# Changing a minibinder at the surface of a Streptomyces protein

The surface covered by this binder is built mainly from β-strands, bordered by loops and a short stretch of helix. It offers exposed hydrophobic side chains, a glutamate and several accessible backbone groups. It belongs to the target, a pyridoxamine 5'-phosphate oxidase family protein from Streptomyces. Every structure and outcome here is computed, and none comes from a binding measurement.

Target sequence: MYPNDGFRELERPECLRLLAKVPVGRIVHTRQALPAVLPVNFTLDGDGAVLLRTSAASELARAVDGVVVAFEVDEVDAATHSGWSVVVTGPAMVVTDPAEHERLTRTGPRSWVPSPREVFVRIEPELVTGRELVGGHSLYGVQPAP

Starting minibinder, 74 residues: SKYLPIKVKDSKGNIKIVKIDKKTLKTTPVVDGNIRIYAFVVGKKGDTIKVLVYEVDVKKNTHEFLKEIIAKLN

Here is the predicted structure of the unmutated complex.
Amino acid sequence: MYPNDGFRELERPECLRLLAKVPVGRIVHTRQALPAVLPVNFTLDGDGAVLLRTSAASELARAVDGVVVAFEVDEVDAATHSGWSVVVTGPAMVVTDPAEHERLTRTGPRSWVPSPREVFVRIEPELVTGRELVGGHSLYGVQPAP
Amino acid sequence: SKYLPIKVKDSKGNIKIVKIDKKTLKTTPVVDGNIRIYAFVVGKKGDTIKVLVYEVDVKKNTHEFLKEIIAKLN
């Protein structure tokens, strides 16, 4: 399949690589049968797991602990009409192991709004999908200037 | 009594049981090797819920819709 619509589907390894390029994504979950979305900063662990740090034992952590969520990240260049988006789908788990919590306190995501009690949430990348918007060319051969 | 069990057949014919917490509507994926069964409560009217069920192969990075279920919580 060679799309002419300007989108290319990305394979899992490229999706995971792209996730490492930006510090903010959106966690997407279902709460009482209603979709919920929250932008959060994140980092990747070594296996491509998504790591969040949230203030206190928050409503977010309790809502997502043990359930499947989506995590969306993108980067778009409006001048070139190009970019990419990646969605990671998998279970979110609150980190309860004290050694793991200590490791993540040192090496994991930083809170952009620090609080006295923080927890980490780990999202396993069980399904990883992505799309690239291949920009540049108009149907008439004209490219946007940089 | 806290959970609503839902039987589903995976793509190979094996029976899996998904549990939905009746109060929170949360569900945890069923794990069987590389296979996951995801369930999403996507609607609720009174005691009646609508649930979509998917099979995910984490090794192949693929998913497949299995079924839609209309169920009562009580």

A binder loop supplies one side of the starting interface. Its Lys23, Thr24 and Leu25 meet target Gln32, its Lys26 reaches the target backbone at Arg62 and Asp65, and its Pro29 rests on target Val68 and Pro91. The binder's sheet and a neighbouring loop supply the rest, covering target Val68 and the stretch from Glu126 to Val128.

Each trial is made on the best design so far, called the template, and is compared with it. Changes always refer to binder positions.

## Trial 1: T27V, P29Y and E64K

With T27V, P29Y and E64K together, predicted affinity increases. Tyr29 takes over proline's place against target Val68 and Pro91, where its broad ring may cover the hydrophobic surface better. Val27, like the threonine before it, only grazes the target, and strand position 64 makes no lasting contact. Binder Thr28 loses its hydrogen bond to the backbone of target Gly66.

No single change can be credited, and all three pass into the new template.

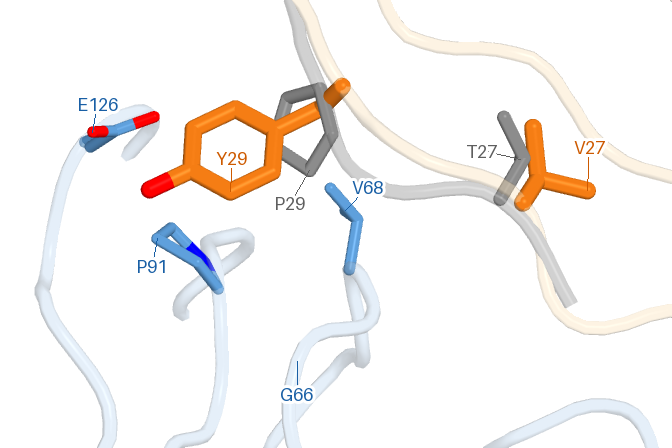
P29Y and T27V near target Gly66, Val68, Pro91 and Glu126, with old side chains gray, new ones orange and target residues blue. Only one of the repeated predictions is pictured each time, with dashes for its possible hydrogen bonds; only those that persist from model to model count as bonds in the text.

## Trial 2: V27H and F40W

V27H and F40W bring a large decrease in predicted affinity, and the model cannot place the binder reliably. In the template, loop residue Val27 brushes target Gly66 and Val67, while strand residue Phe40 lies against target Val68. Both replacements are bulkier and add polar ring nitrogen, so either might fit poorly here. The pair is discarded.

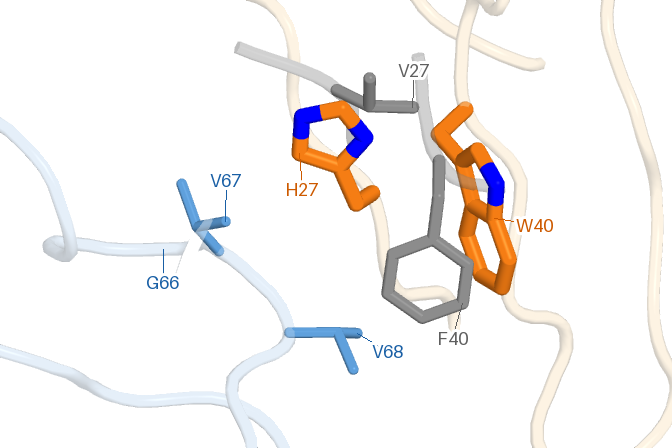
V27H and F40W with target Gly66, Val67 and Val68.

## Trial 3: L25I and Y38W

Predicted affinity decreases sharply with L25I and Y38W, leaving no dependable binding arrangement. Binder Leu25 normally leans on target Gln32, and isoleucine moves its branch closer to the backbone. Strand residue Tyr38 touches target Val68 and Thr89 and hydrogen-bonds to Glu126. Tryptophan is larger and lacks that hydroxyl, a plausible cost, although the two changes are not separated.

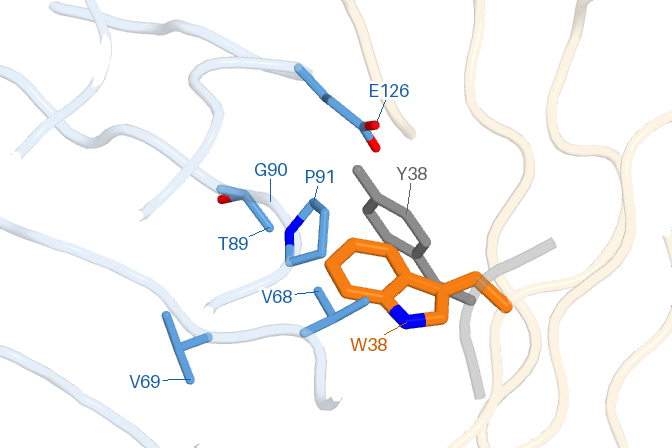
Y38W laid onto the template's pose, among target Val68, Thr89, Pro91 and Glu126.

## Trial 4: Y29M, G43N and T62Q

Combining Y29M, G43N and T62Q greatly decreases predicted affinity, and the binder's position becomes uncertain. Methionine replaces the ring over target Val68 and Pro91 with a flexible chain. The other changes enlarge strand residues at the margins, where binder Gly43 skims target Ala33 and binder Thr62 skims target Leu127. Any of these could contribute, and none is kept.

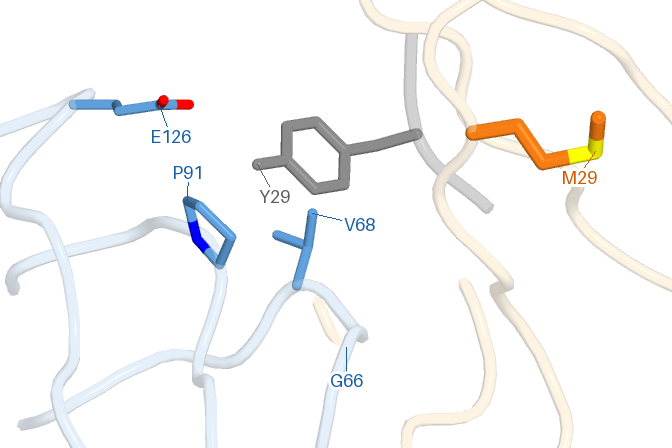
Y29M superimposed on the template's pose, with target Gly66, Val68, Pro91 and Glu126.

## Trial 5: Y38S

Y38S alone is enough for a large decrease in predicted affinity, with no credible complex. Serine retains a hydroxyl, but it is probably too short to reach target Glu126, and it has no ring to cover target Val68 and Thr89. Tyrosine seems to suit this mixed surface because it supplies both hydrophobic area and a hydrogen-bonding tip at the needed distance.

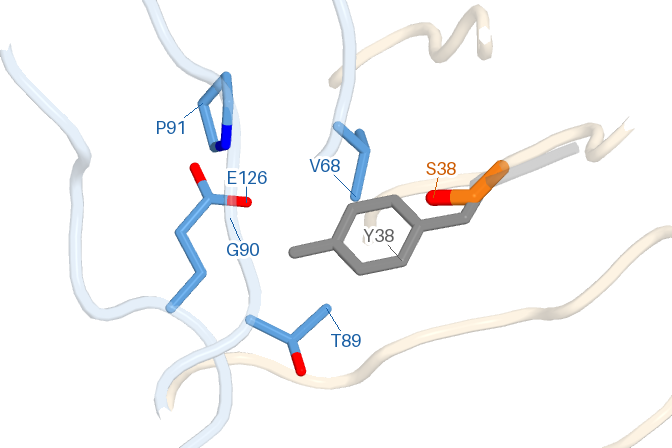
Y38S placed on the template's pose, facing target Val68, Thr89, Pro91 and Glu126.

## Trial 6: V58K

After V58K, predicted affinity is essentially unchanged. Lysine lies against target Glu126 from the same loop position as valine, but forms no salt bridge. Binder Asn61 gains a hydrogen bond to target Arg12 without evident benefit. Placing opposite charges close together does not ensure that they pair, and the template keeps Val58.

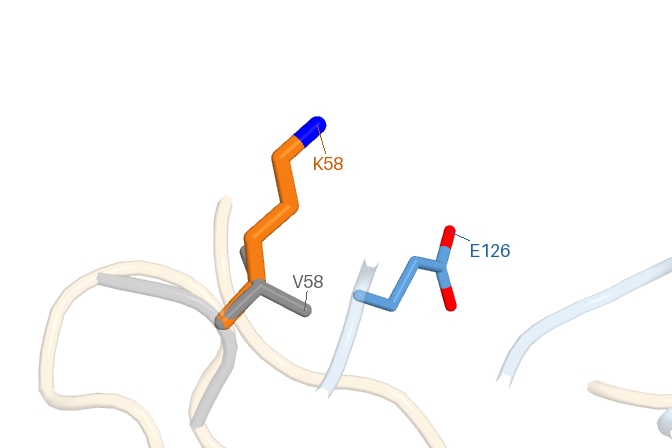
V58K beside target Glu126.

## Trial 7: L25I, K26Y and Y29F

The loop changes L25I, K26Y and Y29F decrease predicted affinity steeply, and no trustworthy pose emerges. Template Lys26 runs along target Val67 and hydrogen-bonds to the backbone of Arg62 and Asp65, an arrangement that a rigid tyrosine is unlikely to reproduce. The other changes reshape the contact with target Gln32 and remove a hydroxyl from the ring over Val68 and Pro91. Their individual effects remain unknown.

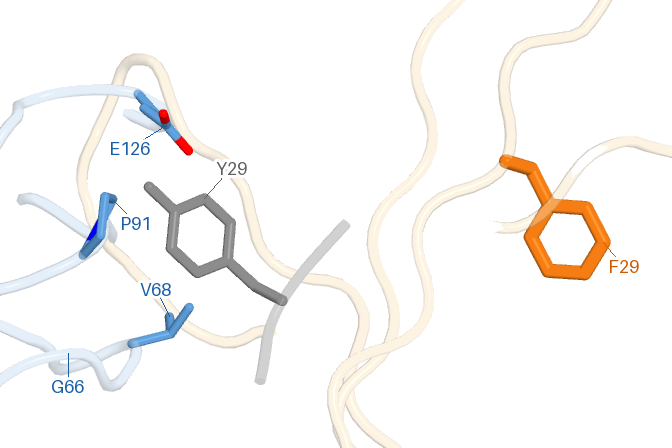
Y29F overlaid on the template's pose, near target Gly66, Val68, Pro91 and Glu126.

## Trial 8: V58R

Predicted affinity decreases with V58R. Arginine keeps valine's contact with target Glu126 and adds a salt bridge to it. Binder Asn61 gains a hydrogen bond to target Arg12, while binder Tyr38 gains close contact with Glu126 and loses it with Thr89.

These contacts do not readily explain the decrease. Binder Arg36 already pairs with Glu126, so another arginine may add little while costing hydration and flexibility. Val58 stays.

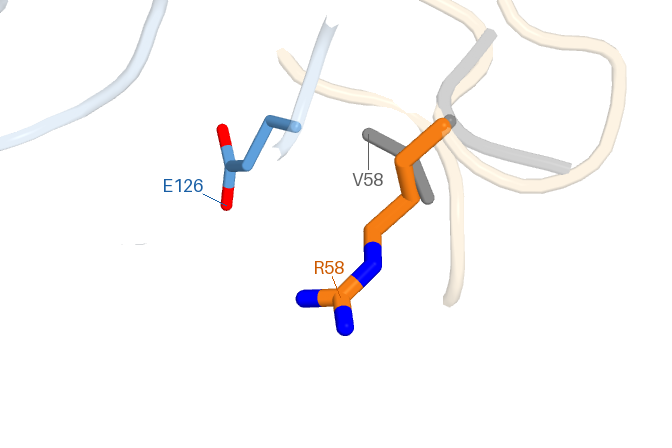
V58R next to target Glu126.

## Trial 9: G43S

For G43S, the decrease in predicted affinity is large, and the model finds no convincing placement. Strand residue Gly43 makes only a glancing contact with target Ala33. Even a small side chain may crowd that approach, or the strand may need backbone angles that favor glycine. Either reading also fits the earlier variant containing G43N.

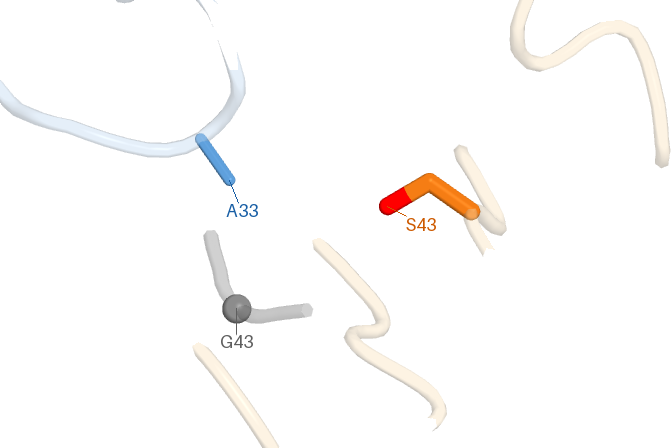
G43S laid onto the template's pose, beside target Ala33.

## Trial 10: V27K

V27K greatly decreases predicted affinity. Valine brushes target Gly66 and Val67, whereas lysine brushes only Gly66, and the binder shifts. In the new position, binder Lys26 hydrogen-bonds to target Thr30, Thr28 meets target Pro91, and Tyr38 lies against target Glu126.

However, binder Lys23, Thr24 and Leu25 all lose hold of target Gln32. This suggests that position 27 helps set the loop's placement despite touching so little itself.

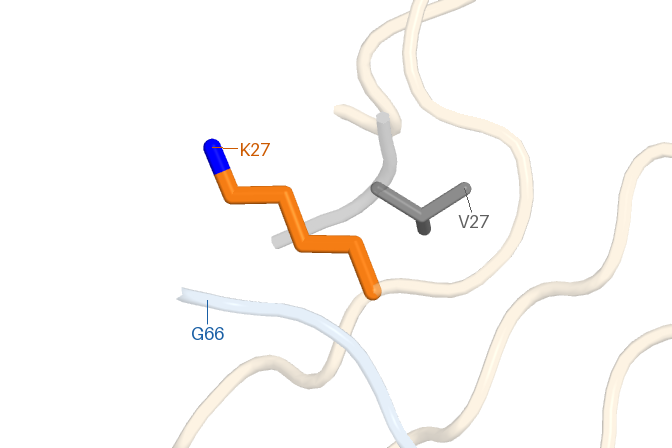
V27K near target Gly66, with the old binder laid onto the new pose.

## Trial 11: K26R

Although it preserves the charge, K26R causes a steep decrease in predicted affinity and leaves the pose unresolved. Lysine's slim chain passes target Val67 and delivers a compact ammonium group to the backbone of Arg62 and Asp65. Arginine's broad, flat tip probably cannot match that geometry. Together with the K26Y variant, this points to a need for shape as well as charge.

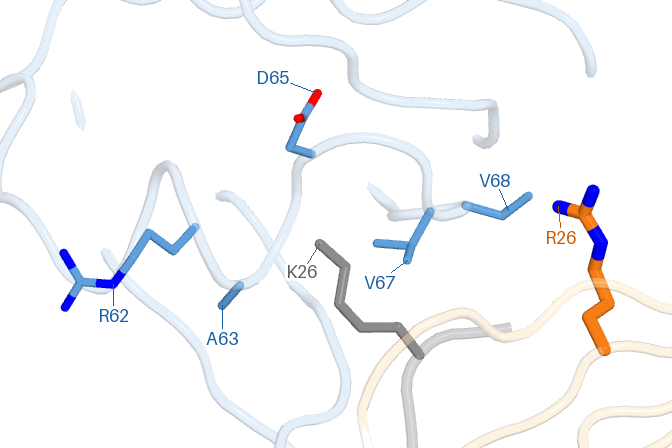
K26R superimposed on the template's pose, with target Arg62, Ala63, Asp65, Val67 and Val68.

## Trial 12: V27T, I49V and I70T

V27T, I49V and I70T together produce a large decrease in predicted affinity. Where valine only grazed the target, Thr27 makes a backbone-to-backbone hydrogen bond with target Gly66 and also bonds to the backbone of Val68. The binder shifts, bringing its Thr28 against target Pro91 and pulling residues 23 to 25 off target Gln32.

Strand positions 49 and 70 have no persistent target contact, so suspicion falls on position 27. Yet the starting design holds Gln32 with Thr27 present, so any penalty for threonine seems to depend on the surrounding sequence. The set is dropped.

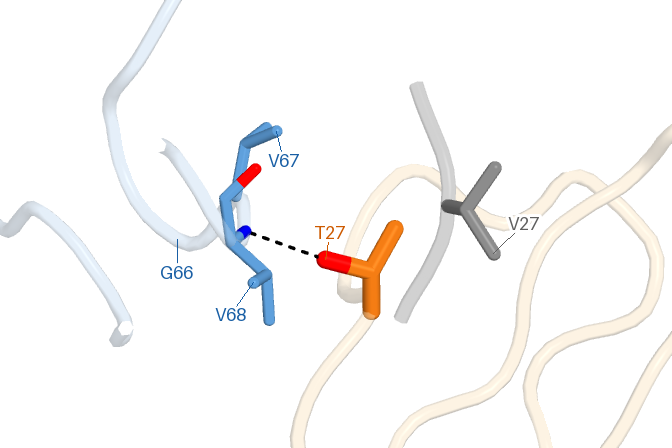
V27T alongside target Gly66, Val67 and Val68.

## Trial 13: I35K and I70T

Pairing I35K with I70T increases predicted affinity. Neither strand position has a lasting target contact before or after, and binder Tyr38 loses its contact with target Thr89, so the interface does not explain the gain. Swapping hydrophobic side chains for polar ones might suit the binder's own surface. Both changes join the template, with the credit undivided.

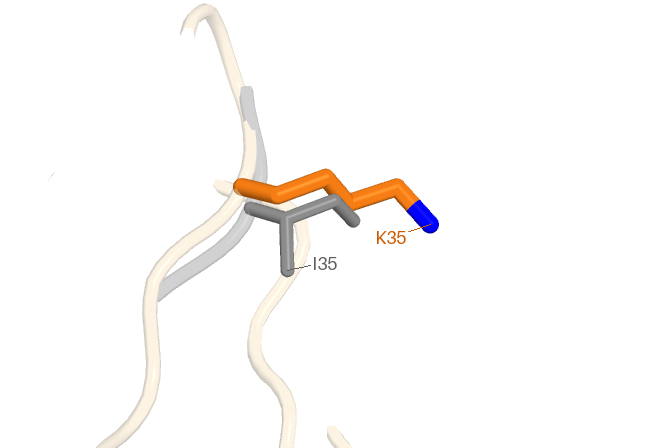
I35K, with no target residue close enough to be drawn.

## Trial 14: T28N

T28N leaves predicted affinity about level. Loop residue Thr28 has no stable target contact in this template, and asparagine only just reaches target Gly66. Either small polar side chain appears acceptable here, and threonine is retained.

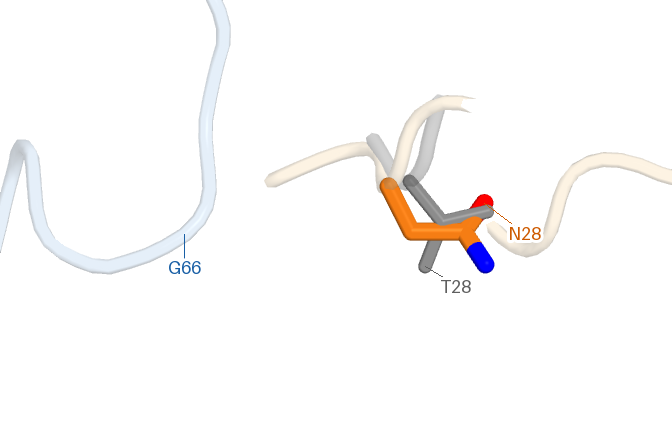
T28N near target Gly66.

## Trial 15: I49V

There is no appreciable change in predicted affinity with I49V. Neither isoleucine nor valine engages the target, and both are β-branched residues well suited to a strand. This result, along with the later acceptance of I70T, strengthens the inference that V27T drives the decrease in trial 12. The template keeps Ile49.

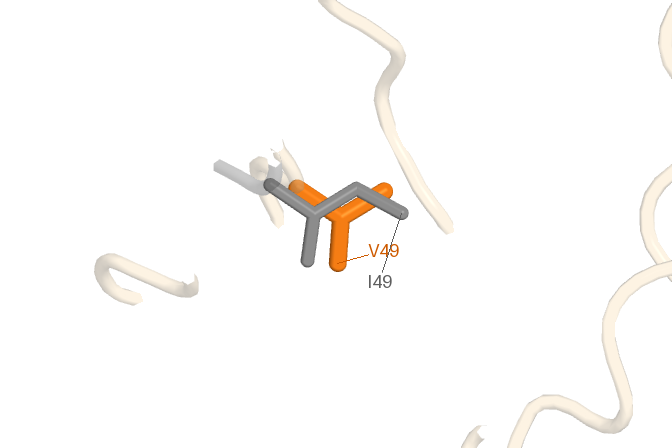
I49V, with no target residue within drawing range.

## Trial 16: Y38I, F40V and N61Q

Predicted affinity decreases heavily under Y38I, F40V and N61Q, and the complex is no longer modelled with confidence. The first two changes remove the rings covering target Val68, along with tyrosine's hydrogen bond to Glu126. The third lengthens the strand residue that hydrogen-bonds to the backbone of target Val128. The result agrees with the earlier sensitivity of Tyr38, but cannot assign blame among the three.

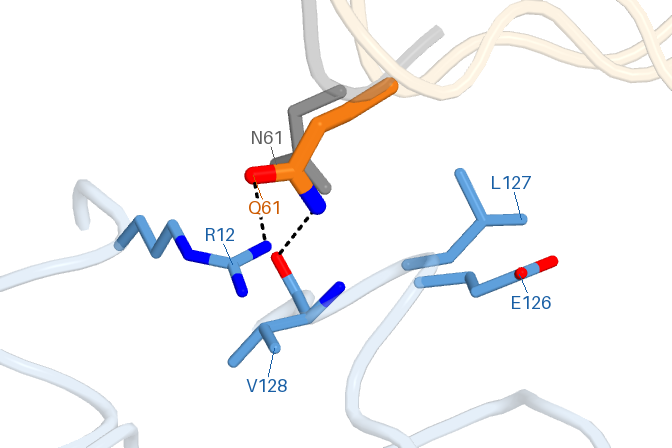
N61Q with target Arg12, Glu126, Leu127 and Val128.

## Trial 17: E68T

Predicted affinity increases with E68T. Neither glutamate nor threonine at this binder strand position contacts the target consistently, so any benefit is presumably indirect. Threonine favors β-structure and may steady the sheet, and the change also removes a negative charge. It is carried into the template.

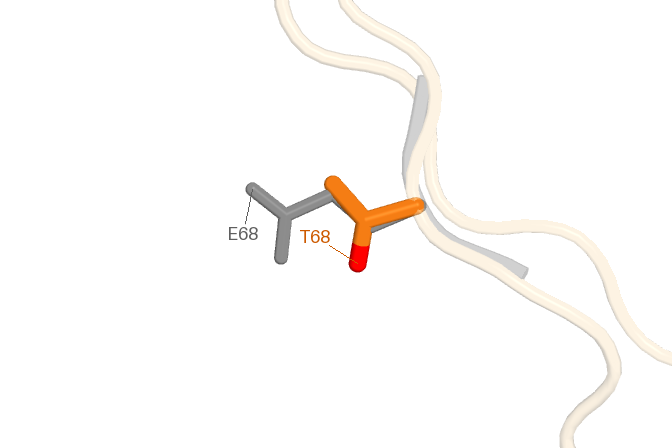
E68T, with no target residue near enough to show.

## Trial 18: L25I and R36A

L25I with R36A gives a large decrease in predicted affinity and no reliable placement. Alanine cannot replace strand residue Arg36, which lies against target Glu126 and forms a salt bridge with it. Isoleucine again alters the loop residue touching target Gln32. Every variant containing L25I fares badly, but each has other interface changes, so its own cost is unresolved. Neither change is kept.

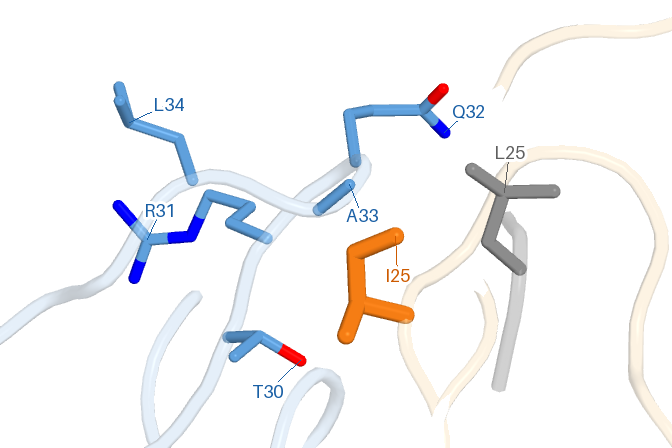
L25I overlaid on the template's pose, near target Thr30, Arg31, Gln32, Ala33 and Leu34.

## The resulting design

The best design is the template from trial 17, carrying T27V, P29Y, I35K, E64K, E68T and I70T. Its predicted affinity is far higher than that of the starting design, and its interface is modelled with confidence.

Final sequence: SKYLPIKVKDSKGNIKIVKIDKKTLKVTYVVDGNKRIYAFVVGKKGDTIKVLVYEVDVKKNTHKFLKTITAKLN

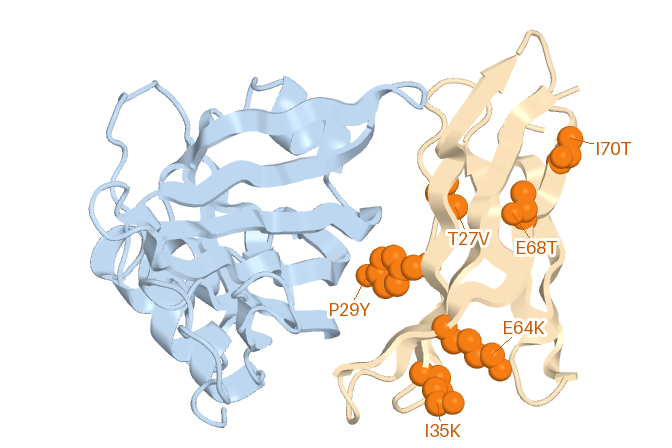
The final complex, with the target pale blue, the binder pale orange and side chains that differ from the start as orange spheres.

## What this target wants from a binder

The predictions favor a binder loop that holds target Gln32 through backbone hydrogen bonds from residues 23 and 24, with Leu25 alongside. They favor lysine at position 26 for the backbone of target Arg62 and Asp65, and compact, nonpolar valine at 27.

The favored design covers target Val68 with aromatic Tyr29, Tyr38 and Phe40, with Tyr29 also reaching Pro91. It meets target Glu126 with the Tyr38 hydroxyl, the Arg36 charge and nonpolar Val58. Binder Val56 and His63 rest against target Leu127, while Asn61 hydrogen-bonds to target Arg12 and the Val128 backbone. Polar residues at 35, 68 and 70, away from the interface, accompany further predicted gains.

The clearest changes to avoid, each isolated in the predictions, are arginine at 26 or 58, lysine at 27, and serine at 38 or 43. Extra hydrogen bonds or salt bridges do not ensure higher predicted affinity, particularly when the loop loses its hold on Gln32.